Target, a Streptomyces NUDIX hydrolase: MTPALARVELLVWRPANPRDPGDLAAGWPEVLQVRAGASPWRLPGVALRAGEPVRAAAARVAYAVGLTLPARTRVLSAHRQPDTSGGPVRLTLVVDGGWVVAFEVPRSAEELVPCRCQPTTHRRRWAHAETADPATLDALRAALSHPAREESQPR

Starting minibinder, 78 residues: SNELLNKIIIYVVEKLENITAAQLALLIDLLQEEAKKSGDDEVTLEDARKALERGREEDTDPETQAMFDAFEEFLNQQ

Co-folded model of the target and the binder:
Amino acid sequence: MTPALARVELLVWRPANPRDPGDLAAGWPEVLQVRAGASPWRLPGVALRAGEPVRAAAARVAYAVGLTLPARTRVLSAHRQPDTSGGPVRLTLVVDGGWVVAFEVPRSAEELVPCRCQPTTHRRRWAHAETADPATLDALRAALSHPAREESQPR
Amino acid sequence: SNELLNKIIIYVVEKLENITAAQLALLIDLLQEEAKKSGDDEVTLEDARKALERGREEDTDPETQAMFDAFEEFLNQQ
């Protein structure tokens, strides 16, 4: 299947203060990142399929990381980003995947970052916000301004 | 940081919740084409208004018109 025009990524974040997720005095949140093989660490995401609603794609990503989405879909940023496979420039939508508390991501990651050329084990990490790229920081700032009203649920 | 295109996309996606890749591609193409016609490096408010007008004239699909309704709503708040 050819790449779609859009990619949907989830910002899944772990606040320093779970009692008040927007409280930066306790420190910056961590963000969930994934990689396949030697690829750069990035937010978990999938290509948006033809005819697929944005929320449905976000749900596929959430399922892959073992979470359910917040009830309301929030788009935190929209940026044009290079595709790691060298394809055309794509639109990347960062959707709020919600926040979690001390949550270990327990699911297999085989569907997190589809790689047609290399069926490898995906790796996962929690990354400190100060080491995240500018696009991820922009999305995180948006999420912190209006934190999701409900915590993301483990599946 | 001064990305009217980005703000339009965010508003429309949140308003509709079920927007598709085809609708997003159309919206982006309309906006970028008007900016190109005007010689603008970034989409301006005037470019966006022209893009909306042309989009409504060229696509009669009800779901796409709903997208244009959300787009118009954003512009009316500017």
């Amino acid at each position: 299947m050819t790449p779609a025009l859009a990619r949907v990524e989830l910002l899944v974040w772990r606040p320093a203060n779970p009692r008040d997720p927007g409280d930066l005095a306790a420190g910056w949140p961590e963000v969930l990142q994934v990689r396949a093989g030697a690829s750069p660490w990035r937010l978990p995401g999938v290509a948006l399929r033809a005819g697929e609603p944005v929320r449905a794609a976000a749900a596929r990503v959430a399922y892959a990381v073992g979470l359910t989405l917040p009830a309301r879909t929030r788009v935190l940023s929209a940026h044009r980003q290079p595709d790691t496979s060298g394809g055309p420039v794509r639109l990347t939508l960062v959707v709020d995947g919600g926040w979690v508390v001390a949550f270990e991501v327990p699911r297999s990651a085989e569907e997190l970052v589809p790689c047609r050329c290399q069926p490898t084990t995906h790796r996962r990490r929690w990354a400190h916000a100060e080491t995240a790229d500018p696009a991820t920081l922009d999305a995180l700032r948006a999420a912190l301004s209006h934190p999701a009203r409900e915590e993301s649920q483990p599946r | 940081s001064n990305e009217l295109l980005n703000k339009i996309i965010i508003y429309v996606v949140e308003k509709l919740e079920n927007i598709t890749a085809a609708q997003l591609a159309l919206l982006i193409d309309l906006l970028q084409e008007e900016a190109k016609k005007s010689g603008d490096d970034e989409v301006t408010l005037e470019d966006a208004r022209k893009a909306l007008e042309r989009g409504r004239e060229e696509d009669t699909d009800p779901e796409t018109q709903a997208m244009f309704d959300a787009f118009e709503e954003f512009l009316n708040q500017q």

Binder helix 1 lies along target V75, S77 and A78, the following loop meets target G51, P53 and V54, and helix 2 reaches target L48 and L91. All structures and outcomes here are computed predictions, not laboratory measurements.

## Round 1

I10T/L24K alters I10 in helix 1, which rests on target V75 and S77, and L24 in helix 2, which grazes target V54 and L93. The pair is predicted to weaken binding and is dropped. The binder shifts pose, with T10 hydrogen-bonding to target R80 and K24 against target A78. Polar side chains may suit the original, largely hydrophobic surface poorly.

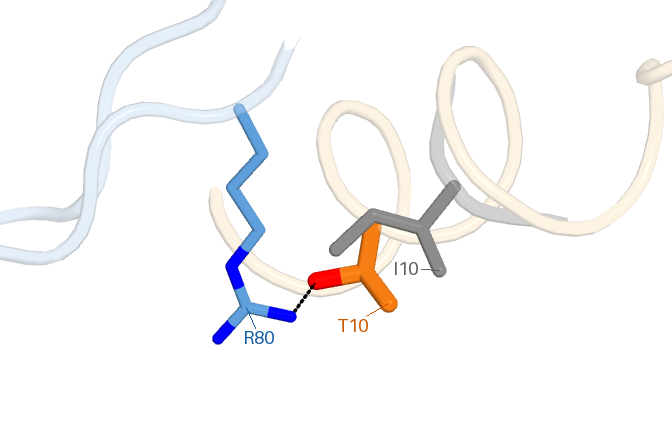
I10T near target R80, with the old binder overlaid on the new pose (old side chain gray, new orange, target blue). Only one of the repeated predictions is pictured each time, with dashes for its possible hydrogen bonds; some don't hold up in repeat predictions, and the text doesn't count them.

## Round 2

I10F/A21R changes I10 again, along with A21, which touches target L48 from helix 2. The modeled complex is greatly destabilized, and the starting design remains the baseline. No reliable pose emerges, so crowding or misplaced charge can only be suspected.

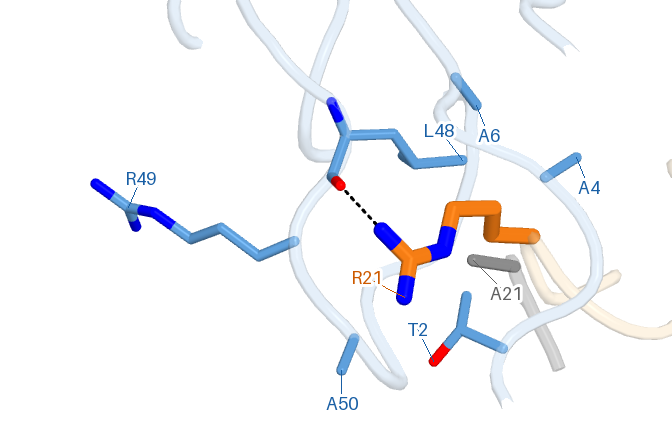
A21R with target A4, A6, L48 and R49.

## Round 3

A21L/A25S pairs the L48-facing position with A25, which has no consistent target contact. Predicted binding rises, and this becomes the baseline. L21 still meets target L48, S25 brushes target T2, P3 and A4, and binder I10 adds target A78. Leucine plausibly covers more hydrophobic surface, although neither substitution is isolated.

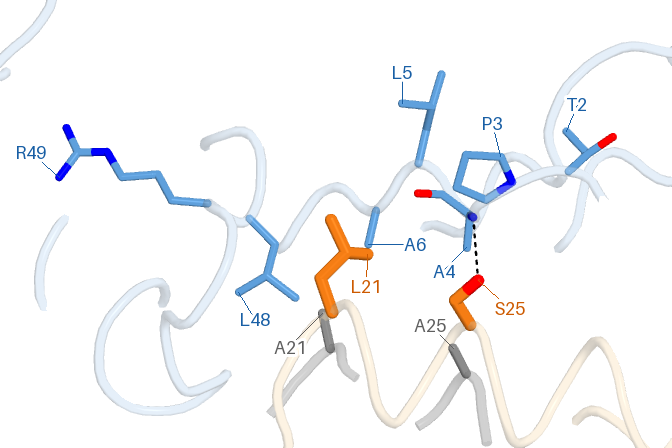
A21L/A25S with target P3, A4 and L48.

## Round 4

Q32S/E46D replaces Q32 in helix 2, at the fringe of target R80 and V89, and E46 in helix 3, which lacks lasting contact. Modeled binding moves neither up nor down, and the baseline stays. Both new residues are clear of the target, suggesting peripheral roles, though binder I19 loses its backbone hydrogen bond to target V54.

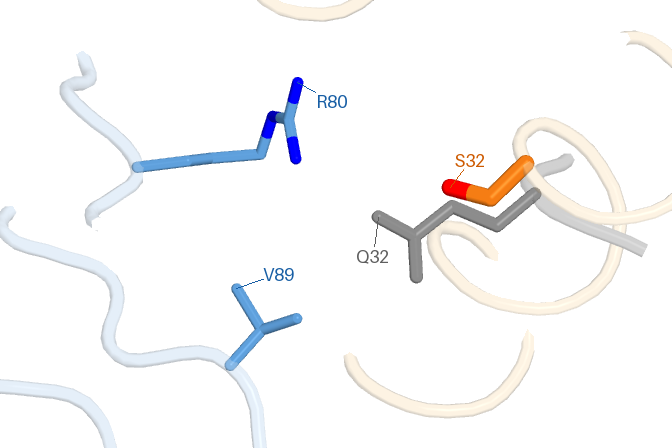
Q32S with target R80 and V89.

## Round 5

T20I/L24H changes loop residue T20, which sits against target G51, and L24, which lightly contacts target L48, V54, L91 and L93. These substitutions are predicted to weaken binding severely and are discarded. Without a dependable pose the cause is uncertain, but histidine, like lysine earlier, may be too polar for position 24.

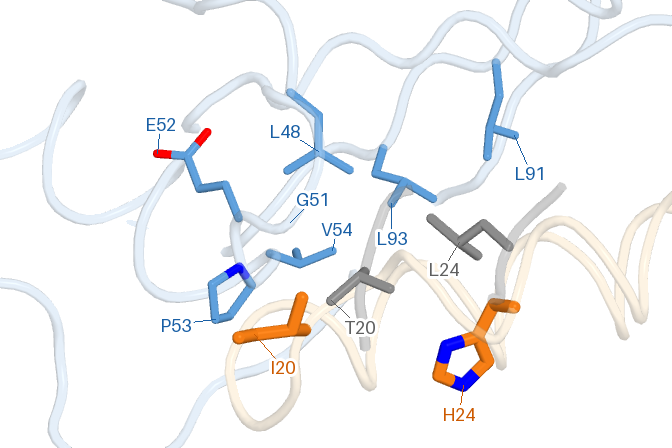
T20I/L24H overlaid on the earlier pose, with target L48, G51, V54 and L93.

## Round 6

N6D/D29F alters N6 in helix 1, which contacts target A78 and hydrogen-bonds to its backbone, and D29 in helix 2, beside target M1. The modeled complex is strongly stabilized, and both substitutions are carried forward. D6 forms a salt bridge with target R80, F29 lies against target M1, and binder S25 settles onto target P3. Charge pairing and a hydrophobic partner for methionine could both contribute.

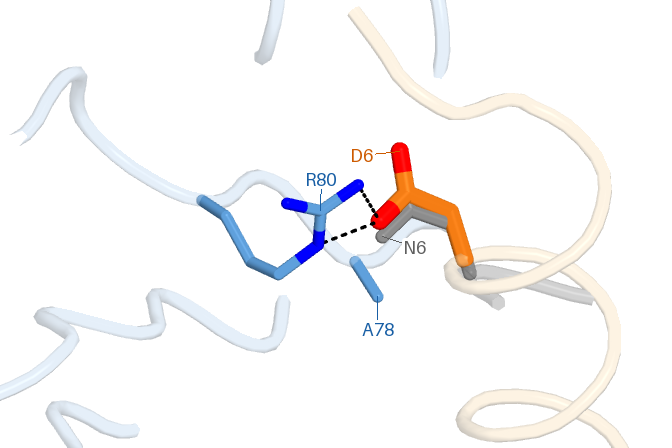
N6D with target A78 and R80.

## Round 7

N18W/F29I changes loop residue N18, which skims target P53, and F29, on target M1. Predicted binding stays level, so neither is kept. W18 makes little contact despite its size, and I29 retains M1. Binder E17 gains hydrogen bonds to target T73 while binder V13 loses target L93, changes that may offset each other.

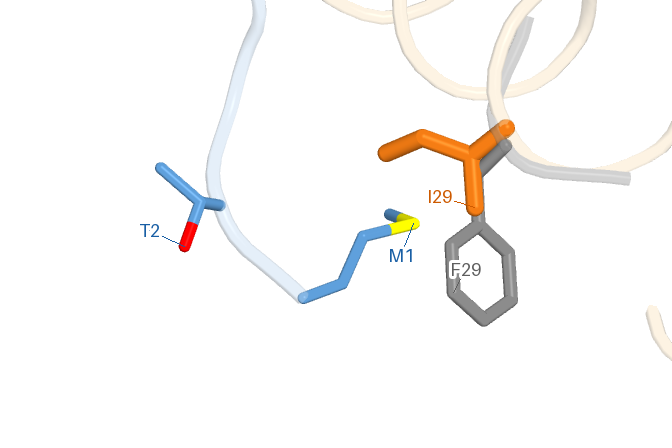
F29I with target M1 and T2.

## Round 8

L21Y/F29L replaces the side chains contacting target L48 and M1, respectively. Modeled binding moves sharply downward, and the baseline holds. L29 keeps M1, while Y21 contacts target A4, L5, A6 and L48 and hydrogen-bonds to the backbone of the first two. Binder I9 and V13, however, lose target L91 and L93, so accommodating tyrosine may displace helix 1.

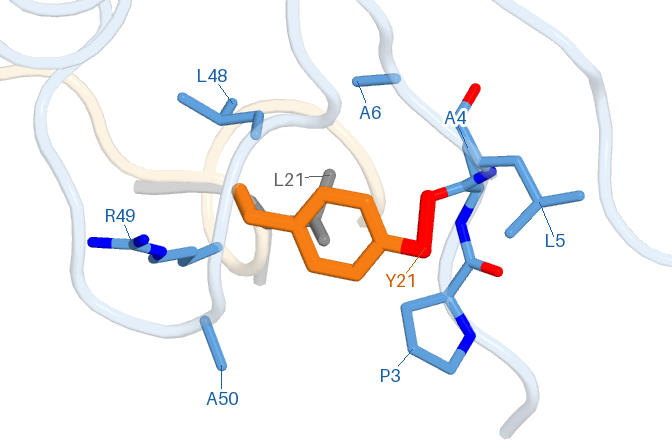
L21Y with target A4, L5, A6 and L48.

## Round 9

I10A/E14R alters I10, spanning target V75, S77 and A78, and E14 in helix 1, which contacts target R74 and V75 and hydrogen-bonds to the V75 backbone. The combination is predicted to weaken binding greatly and is not retained. A10 only grazes target A78, and R14 target V75 and L76. Despite some contacts gained elsewhere, binder I9 loses target A78 and V13 loses target V54. Lost hydrophobic bulk and a positive charge near R74 are both plausible causes.

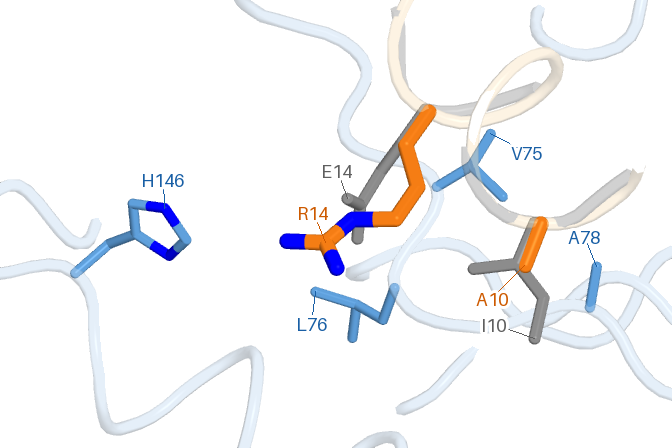
I10A/E14R with target V75, L76 and A78, the old binder overlaid on the new pose.

## Round 10

E17P replaces a loop residue in marginal contact with target P53. The modeled complex is stabilized, making this the baseline. P17 lies against target R55 and T73 and forms backbone hydrogen bonds with target V54 and R55. Proline has no amide hydrogen, so its carbonyl must be the acceptor, and its ring probably holds the loop in a suitable shape.

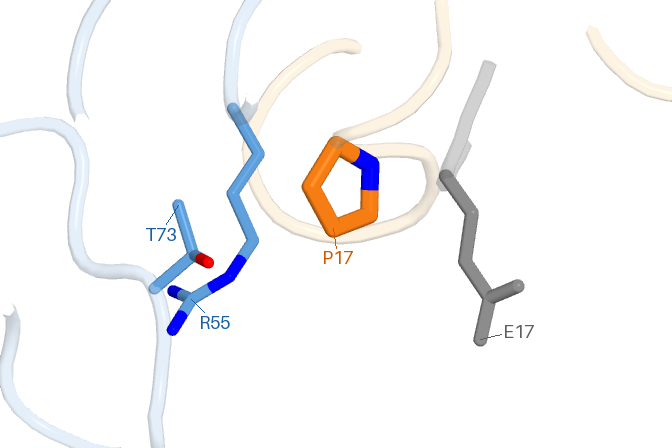
E17P with target R55 and T73.

## Round 11

N18D/F29M changes the residues now resting on target P53 and M1. Predicted binding holds steady, and the baseline is unchanged. Both contacts persist, D18 adds a salt bridge to target R55, and binder L21 reaches target L5. The salt bridge may be too exposed to water to add much.

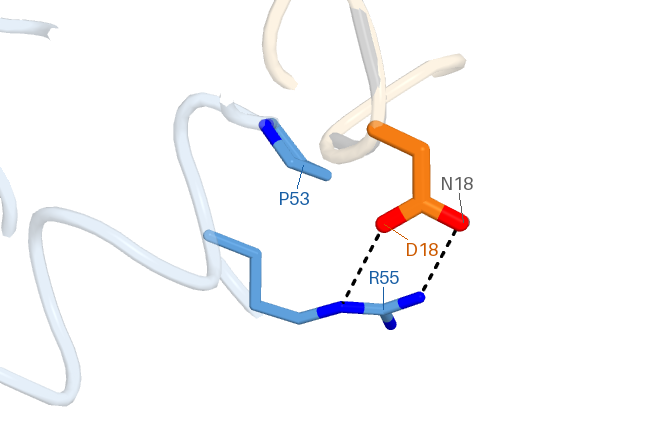
N18D with target P53 and R55.

## Round 12

N2K/F29L alters N2, whose backbone hydrogen-bonds to target R80 ahead of helix 1, and F29, on target M1. Modeled binding moves in neither direction, and the pair is set aside. K2 loses regular contact, while L29 keeps M1. This tolerance of leucine points to L21Y as the likelier liability in round 8.

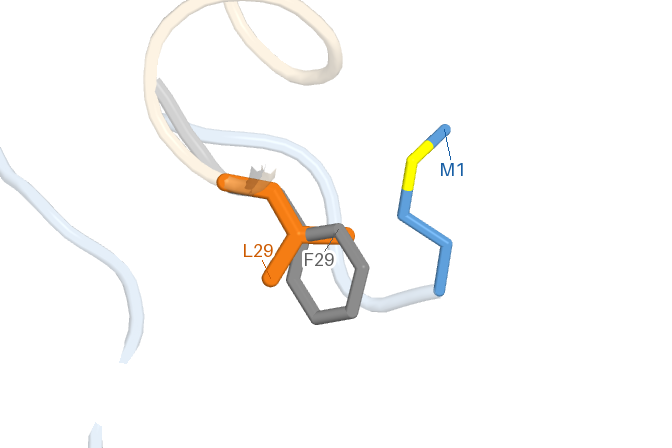
F29L with target M1.

## Round 13

D6F/I9L replaces D6, which touches target A78 and pairs with R80, and its helix 1 neighbor I9, on target A78 and L91. Binding is predicted to weaken markedly, so both are dropped. F6 spreads over target A78, H79, R80 and L91 but cannot form the salt bridge, and L9 keeps only L91. Binder L5 loses target R80, and I19 loses target V54. The added bulk apparently cannot compensate for these losses.

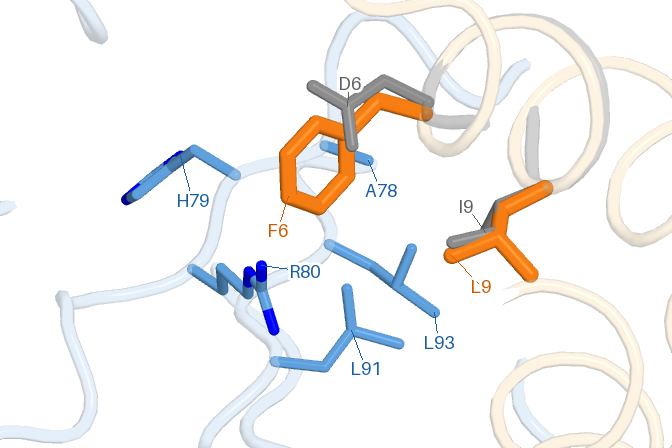
D6F/I9L with target A78, H79, R80 and L91.

## Round 14

N2D/L5M changes binder N2 and L5, which meet target R80 through a backbone hydrogen bond and packing, respectively. The modeled complex is essentially unaffected, and the baseline stays. D2 and M5 preserve both interactions, which seem not to require the original side chains.

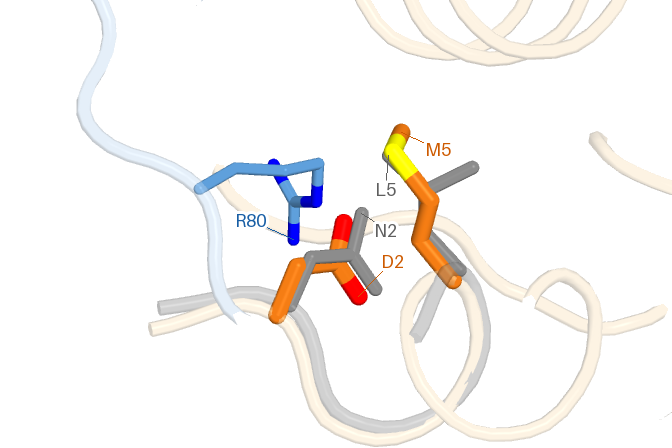
N2D/L5M with target R80.

## Round 15

Q32S/A66D revisits Q32, at the edge of target R80 and V89, with A66 in helix 4, which has no regular contact. Predicted binding remains level, and neither is adopted. Neither new residue engages the target, consistent with positions outside the core interface.

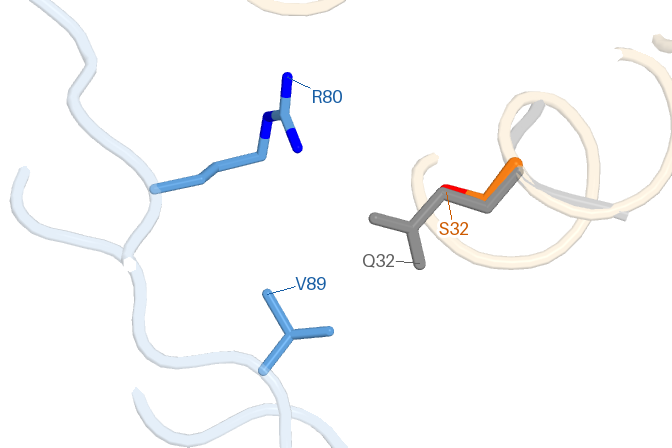
Q32S with target R80 and V89.

## Round 16

L21F enlarges a side chain lying against target A4 and L48. Modeled binding is about the same, so leucine stays. F21 also reaches target P3, L5 and A6, and binder I28 and Q32 gain contacts near the target's N terminus. However, binder S25 loses its hydrogen bond to the target A4 backbone and F29 loses target M1, suggesting an even trade. Since the ring is tolerated, the hydroxyl may explain the result with tyrosine.

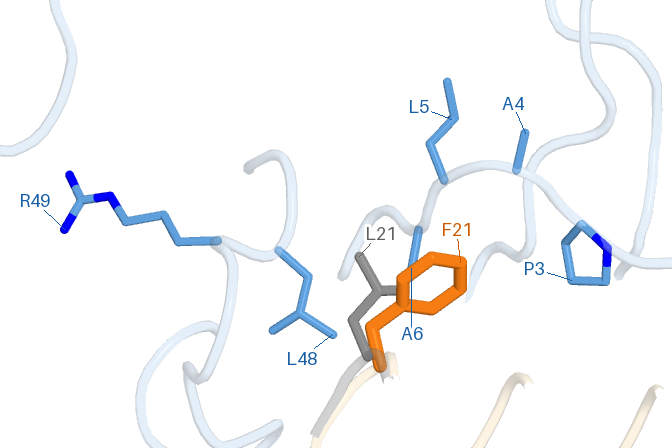
L21F with target P3, A4, L5, A6 and L48.

## Final design and target preferences

The best design carries N6D/E17P/A21L/A25S/D29F, with a confidently modeled interface and far stronger predicted binding than the start: SNELLDKIIIYVVEKLPNITLAQLSLLIFLLQEEAKKSGDDEVTLEDARKALERGREEDTDPETQAMFDAFEEFLNQQ

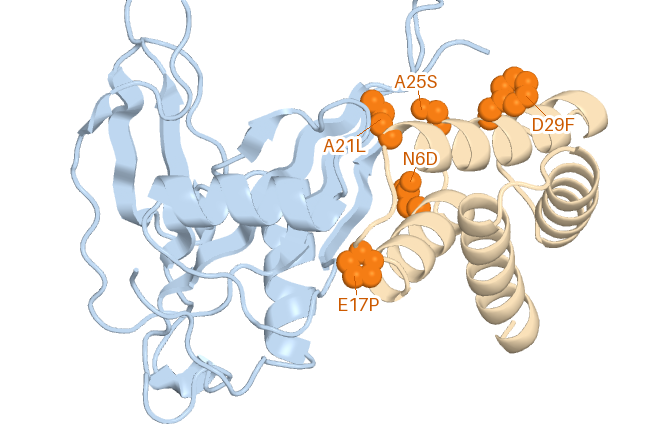
The final complex, with target pale blue, binder pale orange and side chains that differ from the start as orange spheres.

The predictions favor a helix 1 with aliphatic I9, I10 and V13 over target V54, V75, A78, L91 and L93, flanked by acidic D6 at target R80 and E14 at target R74 and V75. In the binder loop, they favor proline at 17, which joins I19 in bonding to the target backbone around V54. Helix 2 suits leucine or phenylalanine at 21 against target L48, small polar S25 by target P3 and A4, and a hydrophobic residue at 29 for target M1. Binder positions 2, 18 and 32 appear permissive.

The predictions disfavor replacing binder I10, placing polar residues at 24 or arginine or tyrosine at 21, and giving up the acids at 6 and 14. Each of these warnings comes from paired substitutions, so individual blame remains an inference.